Designing a minibinder against a flavin-dependent oxidoreductase

The target was an LLM class flavin-dependent oxidoreductase from Actinomycetota, possibly a single domain of the enzyme. Its binding site included a hydrophobic helix near the N-terminus, the loops that follow it, and two exposed strand edges, one of them beside the C-terminal helix.

Target sequence: MAEAVEILRKLLDGEEVSFAGEHYRLPRVQTMRSRQDRVPLLVGVNGRQALAHAAGHADIIGFTMLGRTLEDGQRHEVRWQPDRLDATIAYFRQQAGNRWPRLELNALVQAVVVSNDRREAAQDAAARVPALRVDDALVTPFLALGTHDQIAEHLLACREQWGISYFSVRDIAEFAPVIERLRRVDAQL

Starting 91-residue binder: GRRAERRGEVLVAAARSLLEHLPPDAQLVVAGADDDTVVLAVEPGLTALDDGIRIAPIDPDAPDAVVYDVDADDPEEPVPVEEALPRFRLP

A model of the two together, with the target as the first chain:
Amino acid sequence: MAEAVEILRKLLDGEEVSFAGEHYRLPRVQTMRSRQDRVPLLVGVNGRQALAHAAGHADIIGFTMLGRTLEDGQRHEVRWQPDRLDATIAYFRQQAGNRWPRLELNALVQAVVVSNDRREAAQDAAARVPALRVDDALVTPFLALGTHDQIAEHLLACREQWGISYFSVRDIAEFAPVIERLRRVDAQL
Amino acid sequence: GRRAERRGEVLVAAARSLLEHLPPDAQLVVAGADDDTVVLAVEPGLTALDDGIRIAPIDPDAPDAVVYDVDADDPEEPVPVEEALPRFRLP
């Protein structure tokens, strides 16, 4: 991961690159310059070592807070306790140093459940997602549960708590009413 | 070695393809890389809101969510992510 990110950063910037590392070897190569002045690089990370490397090279850090891989080799337990995310972001800020003000924090919203009973939606999520507690399901940036208004307020609360302001969603059509609600708040201010 | 050179070739091919086709407001996602594969996706332009919230779709079925495979017959030809790797999903 680390060597690939470093090489991609340089290639996307239009730099001439030679690289001879443990995992990657490039002859002297150069790509075309991007149409953007700087192509933004988002790196999804899980774990402190990958996070420390990404702090030096990424523009956007995507948190997942995934835990142990299950026996099928594909599904994961989650580490969505608020205090674990707090500690991970504190560690990342330390590793980023003077780059911290230039970095953006991202979360993948793994599920959106539109419901008039937000607590029942959190109970259902905790029953299905390994290692997920109900109280953590209500506050995690990795779920969006409740009415469209409650989900919009939830995203704002996540920004306040962790500085996470960039949310990736799997179903933009379902999320469109949340976007519209946030736009109406913006227009009233 | 030979495998490290192959990984380098795959990464250069991926970067060239992205630079040719990347929308002006898109962002590159490195969702996973192991010794033999690099998963790249492009997120479309973001909806920026007054409170500094940015929201973007991530859809691995979109044409810009692709995989470059070191062991493929043509490592410069990407495949859809669902053909090469499992989708990123909750258990």

All structures and binding effects described here were computed, and none is an experimental measurement. Each candidate was made from, and compared with, the best design up to that point, called the template.

1. The first candidate changed binder isoleucine 55 to phenylalanine. This strand residue had rested against the target's Val169, Phe175 and Ile179. Computed binding was essentially unchanged, and the template stayed. The ring reached the target's Leu155, Phe167 and Leu182 but left Val169, and a hydrogen bond from binder Asp50 disappeared, so gains and losses may have cancelled.

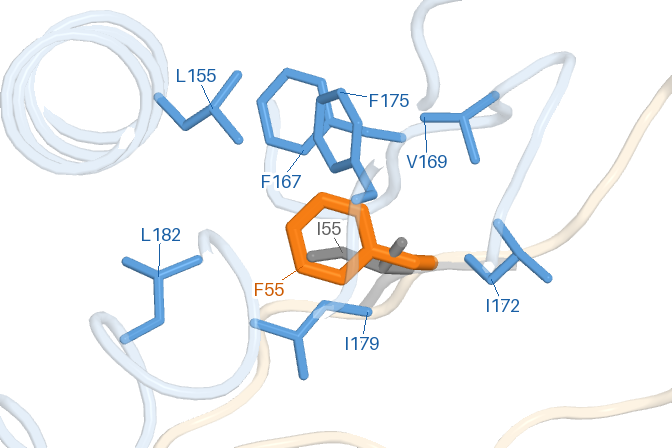
Isoleucine 55 (gray, old) to phenylalanine (orange, new), with target residues in blue, including Phe167, Phe175 and Ile179. The close-ups each come from a single predicted structure, whose polar contacts are dashed; the description keeps to bonds found in a majority of the models.

2. Binder leucine 22, a loop residue touching the target's Val39, was changed to glutamate. Predicted binding was stronger, and this became the template. The glutamate formed hydrogen bonds with the target's Ser34, Arg35 and Gln36, while binder Leu18 took up the contact with Val39. A polar side chain probably suited this polar loop better.

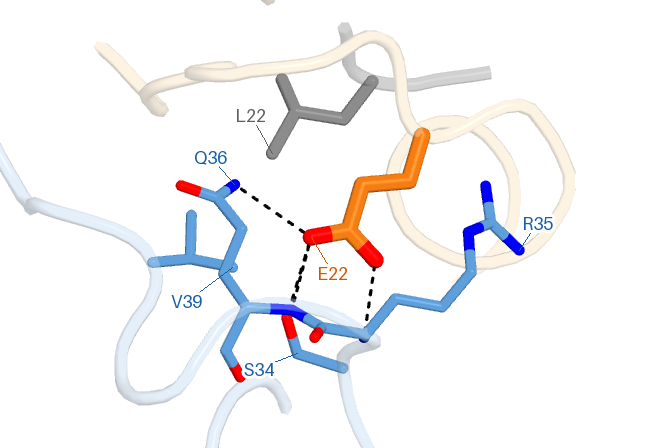
Leucine 22 to glutamate, with target Ser34, Arg35, Gln36 and Val39.

3. Next came binder proline 86 to leucine, in the last strand, where the proline had only grazed the target's Gln74 and His76. Computed binding went up, and the substitution was kept. The binder shifted so that Leu86 paired its backbone with the target's Val169 and packed against Ile172 and Phe175. Unlike proline, leucine offers a backbone NH and a projecting hydrophobic side chain, which together likely let this strand dock there.

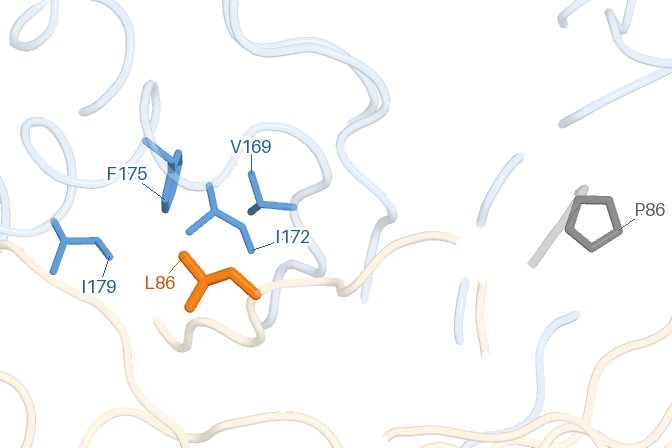
Proline 86 to leucine beside target Val169, Ile172, Phe175 and Ile179, with the old binder overlaid on the new pose.

4. This candidate combined binder alanine 26 to arginine with valine 29 to tyrosine. The loop alanine had lain loosely by the target's Gln36, Val39 and Pro40, and the strand valine had packed against Leu42. The pair was predicted to bind much worse and was dropped. Both new residues made only glancing contacts, and binder Leu18 lost the target's Val39. Added bulk may have disturbed the fit, though neither substitution was tested alone.

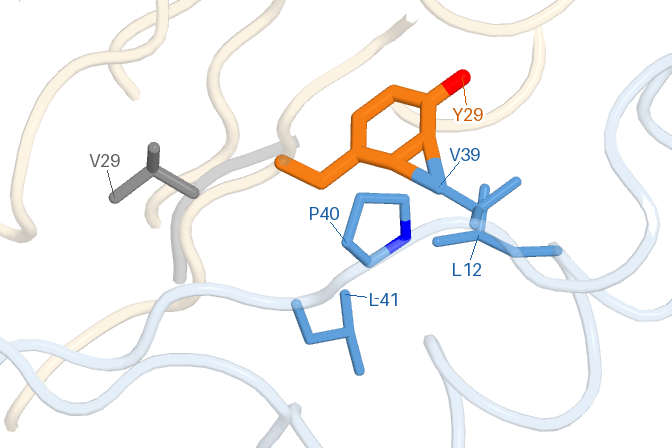
Valine 29 to tyrosine near target Leu12, Val39, Pro40 and Leu41, with the old binder overlaid on the new pose.

5. Binder glycine 1 was changed to serine, and leucine 18 to valine. The terminal glycine had no lasting contact, while the leucine, in the first helix, touched the target's Val39. Together they were predicted to be helpful, and both entered the template. Val18 kept that contact and Ser1 just brushed the target's Arg25. The contacts did not explain the gain or show which substitution supplied it.

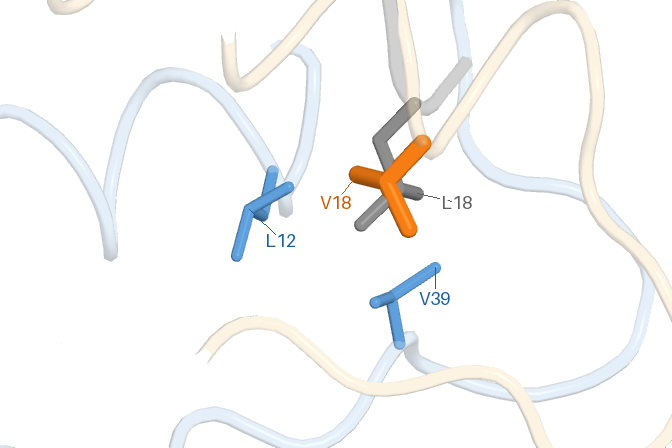
Leucine 18 to valine, with target Leu12 and Val39.

6. In the first helix, binder alanine 4 was changed to tyrosine. It had packed against the target's Tyr24 and made a backbone hydrogen bond with Arg25. Computed binding went down, so the template stood. The tyrosine kept both interactions and added the target's Glu22 and His23, but binder Val12 lost the target's Leu26. The large ring may have nudged the helix out of place.

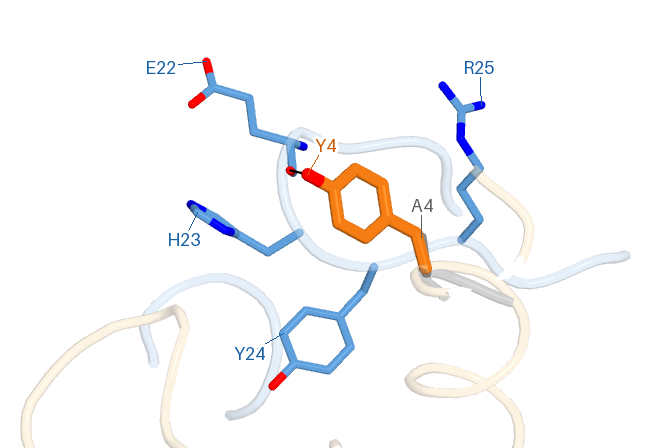
Alanine 4 to tyrosine, with target Glu22, His23, Tyr24 and Arg25.

7. Binder phenylalanine 88, in the last strand, was changed to leucine. Its backbone had paired with the target's Phe167, and its ring had packed against Phe175, Ile179 and Leu182. Predicted binding was weaker, and the candidate was set aside. The pose shifted, Leu88 held no stable contact, and binder Glu83 lost its salt bridge to the target's Arg170. The ring had apparently anchored the strand.

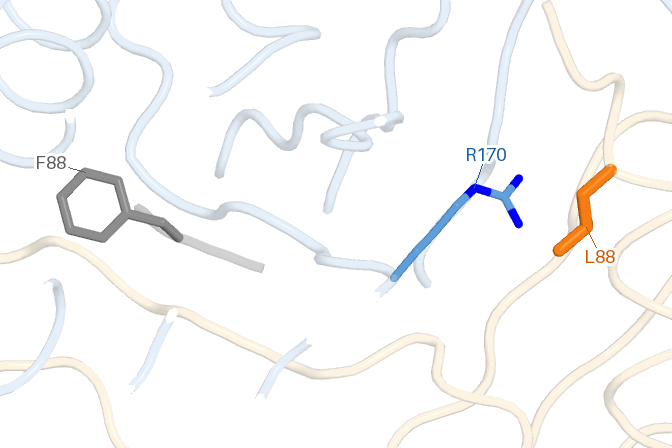
Phenylalanine 88 to leucine, with target Arg170 and the old binder overlaid on the new pose.

8. The same binder residue, with its ring against the target's Phe175, Ile179 and Leu182, was next changed from phenylalanine 88 to methionine. This was expected to hurt, and phenylalanine stayed. The pose moved again, leaving Met88 with only a backbone hydrogen bond to the target's Gln110. Hydrophobicity alone seemed insufficient here, since neither aliphatic side chain replaced the broad, rigid ring.

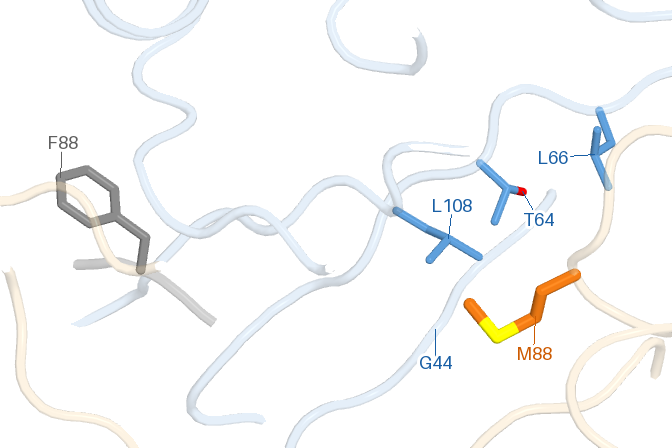
Phenylalanine 88 to methionine near target Gly44, Thr64, Leu66 and Leu108, with the old binder overlaid on the new pose.

9. Binder leucine 11 was changed to methionine. From the first helix, it had fitted among the target's Ala4, Ile7, Leu8 and Tyr24. The candidate was predicted to bind worse and was not kept. Methionine touched the same four residues, so the contacts gave no clear reason. Its flexible, unbranched chain perhaps filled the space less snugly.

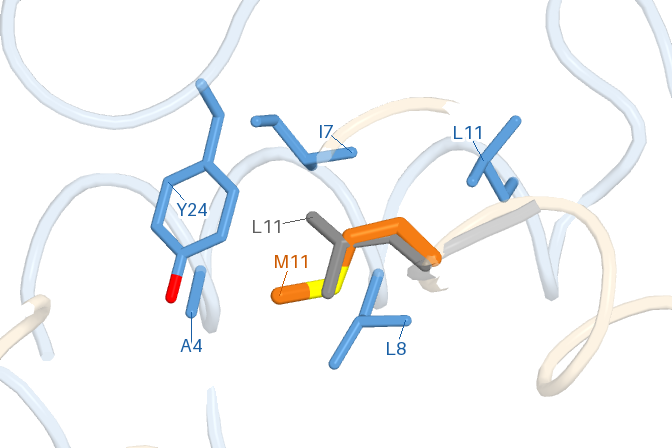
Leucine 11 to methionine, with target Ala4, Ile7, Leu8, Leu11 and Tyr24.

10. Binder valine 38, a loop residue resting on the target's Met1, was changed to leucine. Computed binding went up, making this the template. Leu38 still touched Met1, and elsewhere binder Leu19 and His21 gained backbone hydrogen bonds to the target's Arg35. The longer side chain may have seated the binder better, but the link was uncertain.

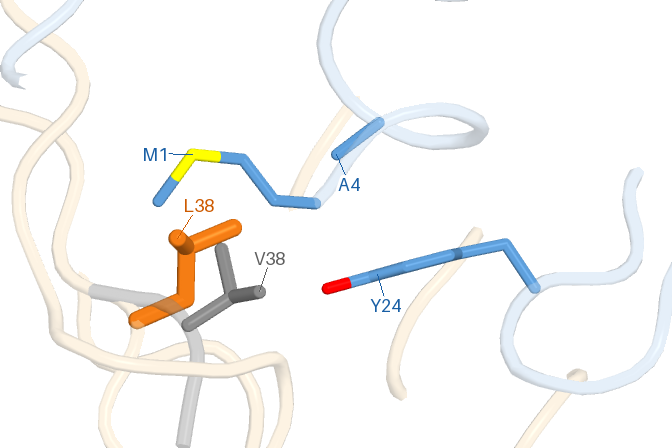
Valine 38 to leucine, with target Met1, Ala4 and Tyr24.

11. This candidate paired binder glycine 8 to leucine with valine 30 to glutamine. The helical glycine had skimmed the target's Tyr24, Arg25 and Leu26. The strand valine had made backbone hydrogen bonds with the target's Leu42 and Gly44 and packed against Val43. Predicted binding was far weaker, and both were discarded. Binder Leu8 reached Tyr24, but binder Ala4 and Glu5 lost Arg25, and Gln30 lost the strand pairing. Crowding at the helix, a polar group against a hydrophobic strand, or both could have been responsible.

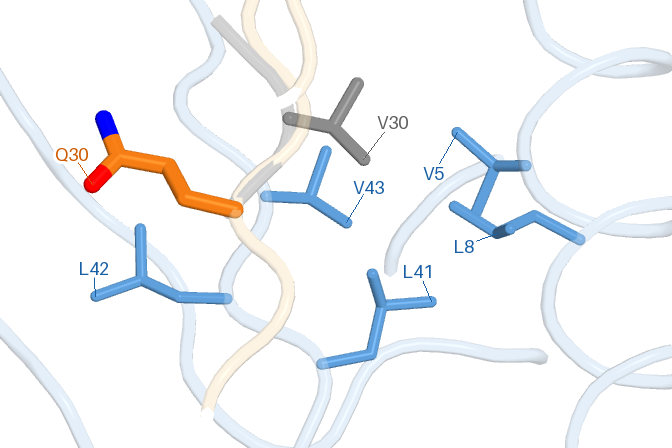
Valine 30 to glutamine, with target Val5, Leu8, Leu41, Leu42 and Val43.

12. Binder aspartate 25 was changed to tyrosine, and leucine 86 to phenylalanine. The loop aspartate had grazed the target's Gln36, while the leucine had paired with Val169 and packed against Ile172, Phe175 and Ile179. Computed binding went down, and the template remained. Tyr25 gained a backbone hydrogen bond to Gln36. Phe86 kept the pairing but packed only against Ile172, suggesting a poorer fit, although the two effects could not be separated.

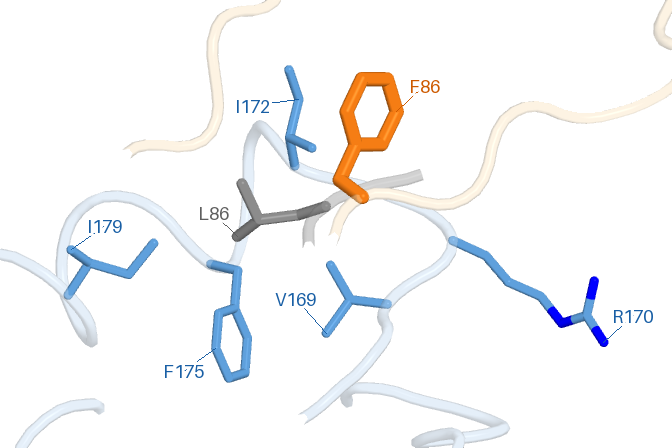
Leucine 86 to phenylalanine, with target Val169, Arg170, Ile172, Phe175 and Ile179.

13. Binder leucine 11, surrounded by the target's Ala4, Ile7, Leu8 and Tyr24, was changed to glutamate. The substitution was predicted to be very harmful and was rejected. Glutamate kept the same neighbours, so the likely cost was burying a charge among largely nonpolar side chains. Several binder interactions with the target's Arg35 were also lost.

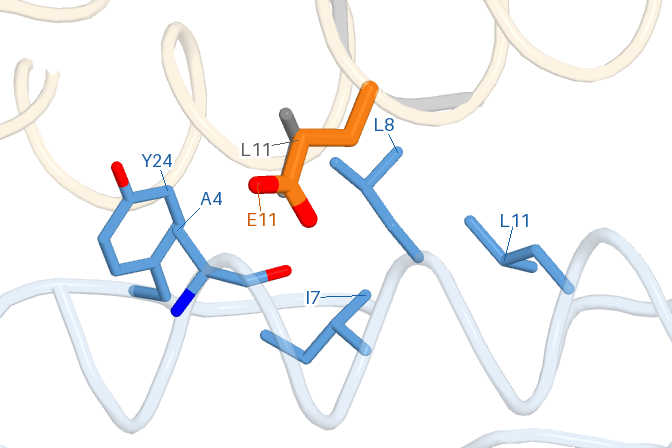
Leucine 11 to glutamate, with target Ala4, Ile7, Leu8, Leu11 and Tyr24.

14. Binder leucine 86, paired with the target's Val169 and lying against Ile172, Phe175 and Ile179, was changed to methionine. Predicted binding was weaker, so leucine stayed. Methionine preserved all these contacts, while binder Leu40 and Leu49 lost the target's Leu8 and Arg183, respectively. Leucine's branched shape may simply have fitted better.

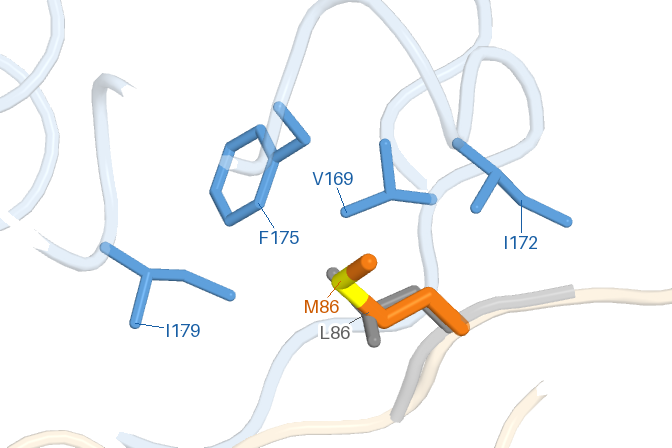
Leucine 86 to methionine, with target Val169, Ile172, Phe175 and Ile179.

15. Binder aspartate 25, in light contact with the target's Gln36, was changed to glutamate. The candidate was predicted to bind worse and was not carried forward. Glu25 also just grazed Gln36, but nearby binder Leu19, His21 and Pro24 lost contacts with the target's Met32 or Arg35. The substitution may have acted through the shape of the loop.

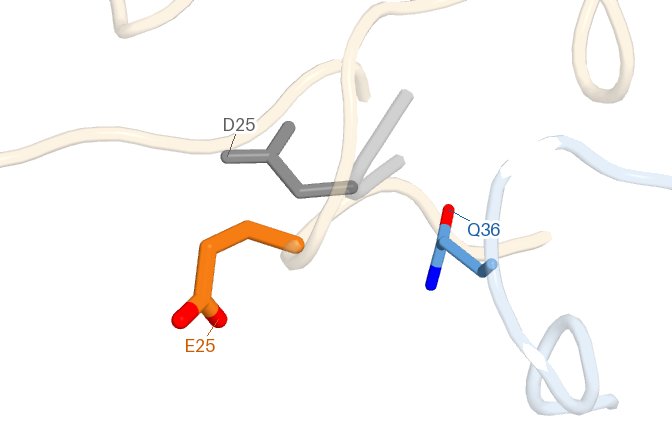
Aspartate 25 to glutamate near target Gln36, with the old binder overlaid on the new pose.

16. Binder aspartate 25 was changed to arginine, and leucine 86 to alanine. The aspartate had brushed the target's Gln36, and the leucine had engaged Val169, Ile172, Phe175 and Ile179. Computed binding went down sharply, and the template stood. The pose shifted, and neither new residue held a contact. Removing a hydrophobic anchor was a plausible cause, but the charge reversal at position 25 could also have contributed.

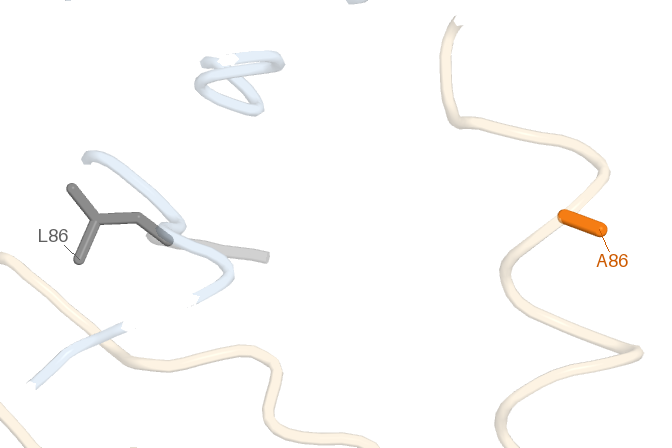
Leucine 86 to alanine, with the old binder overlaid on the new pose and no target residue near enough to draw.

The best design was candidate 10, which was predicted to bind far better than the start, with a confidently modelled interface. It carried glycine 1 to serine, leucine 18 to valine, leucine 22 to glutamate, valine 38 to leucine and proline 86 to leucine.

Final sequence: SRRAERRGEVLVAAARSVLEHEPPDAQLVVAGADDDTLVLAVEPGLTALDDGIRIAPIDPDAPDAVVYDVDADDPEEPVPVEEALLRFRLP

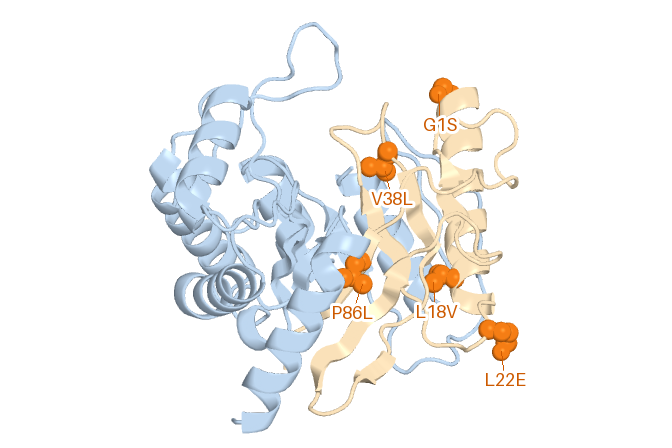
The final complex, with the target in pale blue, the binder in pale orange and the changed side chains as orange spheres.

Overall, the predictions favored a binder that paired with both target strand edges and filled the hydrophobic surfaces beside them. At the target's Phe167 and Val169, they favored a strand with branched leucine at binder position 86 and aromatic phenylalanine at 88, both facing Phe175 and Ile179. Binder Glu83 and Arg89 flanked these with salt bridges to the target's Arg170 and Glu104. At the other edge, binder Leu28 and Val30 paired with the target from Pro40 to Gly44, while binder Leu11 filled the space by the target's Ile7, Leu8 and Tyr24. The polar target loop around Arg35 suited glutamate at binder position 22, and leucine was preferred to valine at 38.

The predictions argued against a charge at binder position 11, methionine in place of leucine at 11 or 86, proline at 86, loss of the ring at 88, a bulky residue at 4, and lengthening Asp25. Larger or more polar residues at 8, 26, 29 and 30 were also suspect, though tested only in pairs. Well-matched shape appeared to matter more than simply touching additional target residues.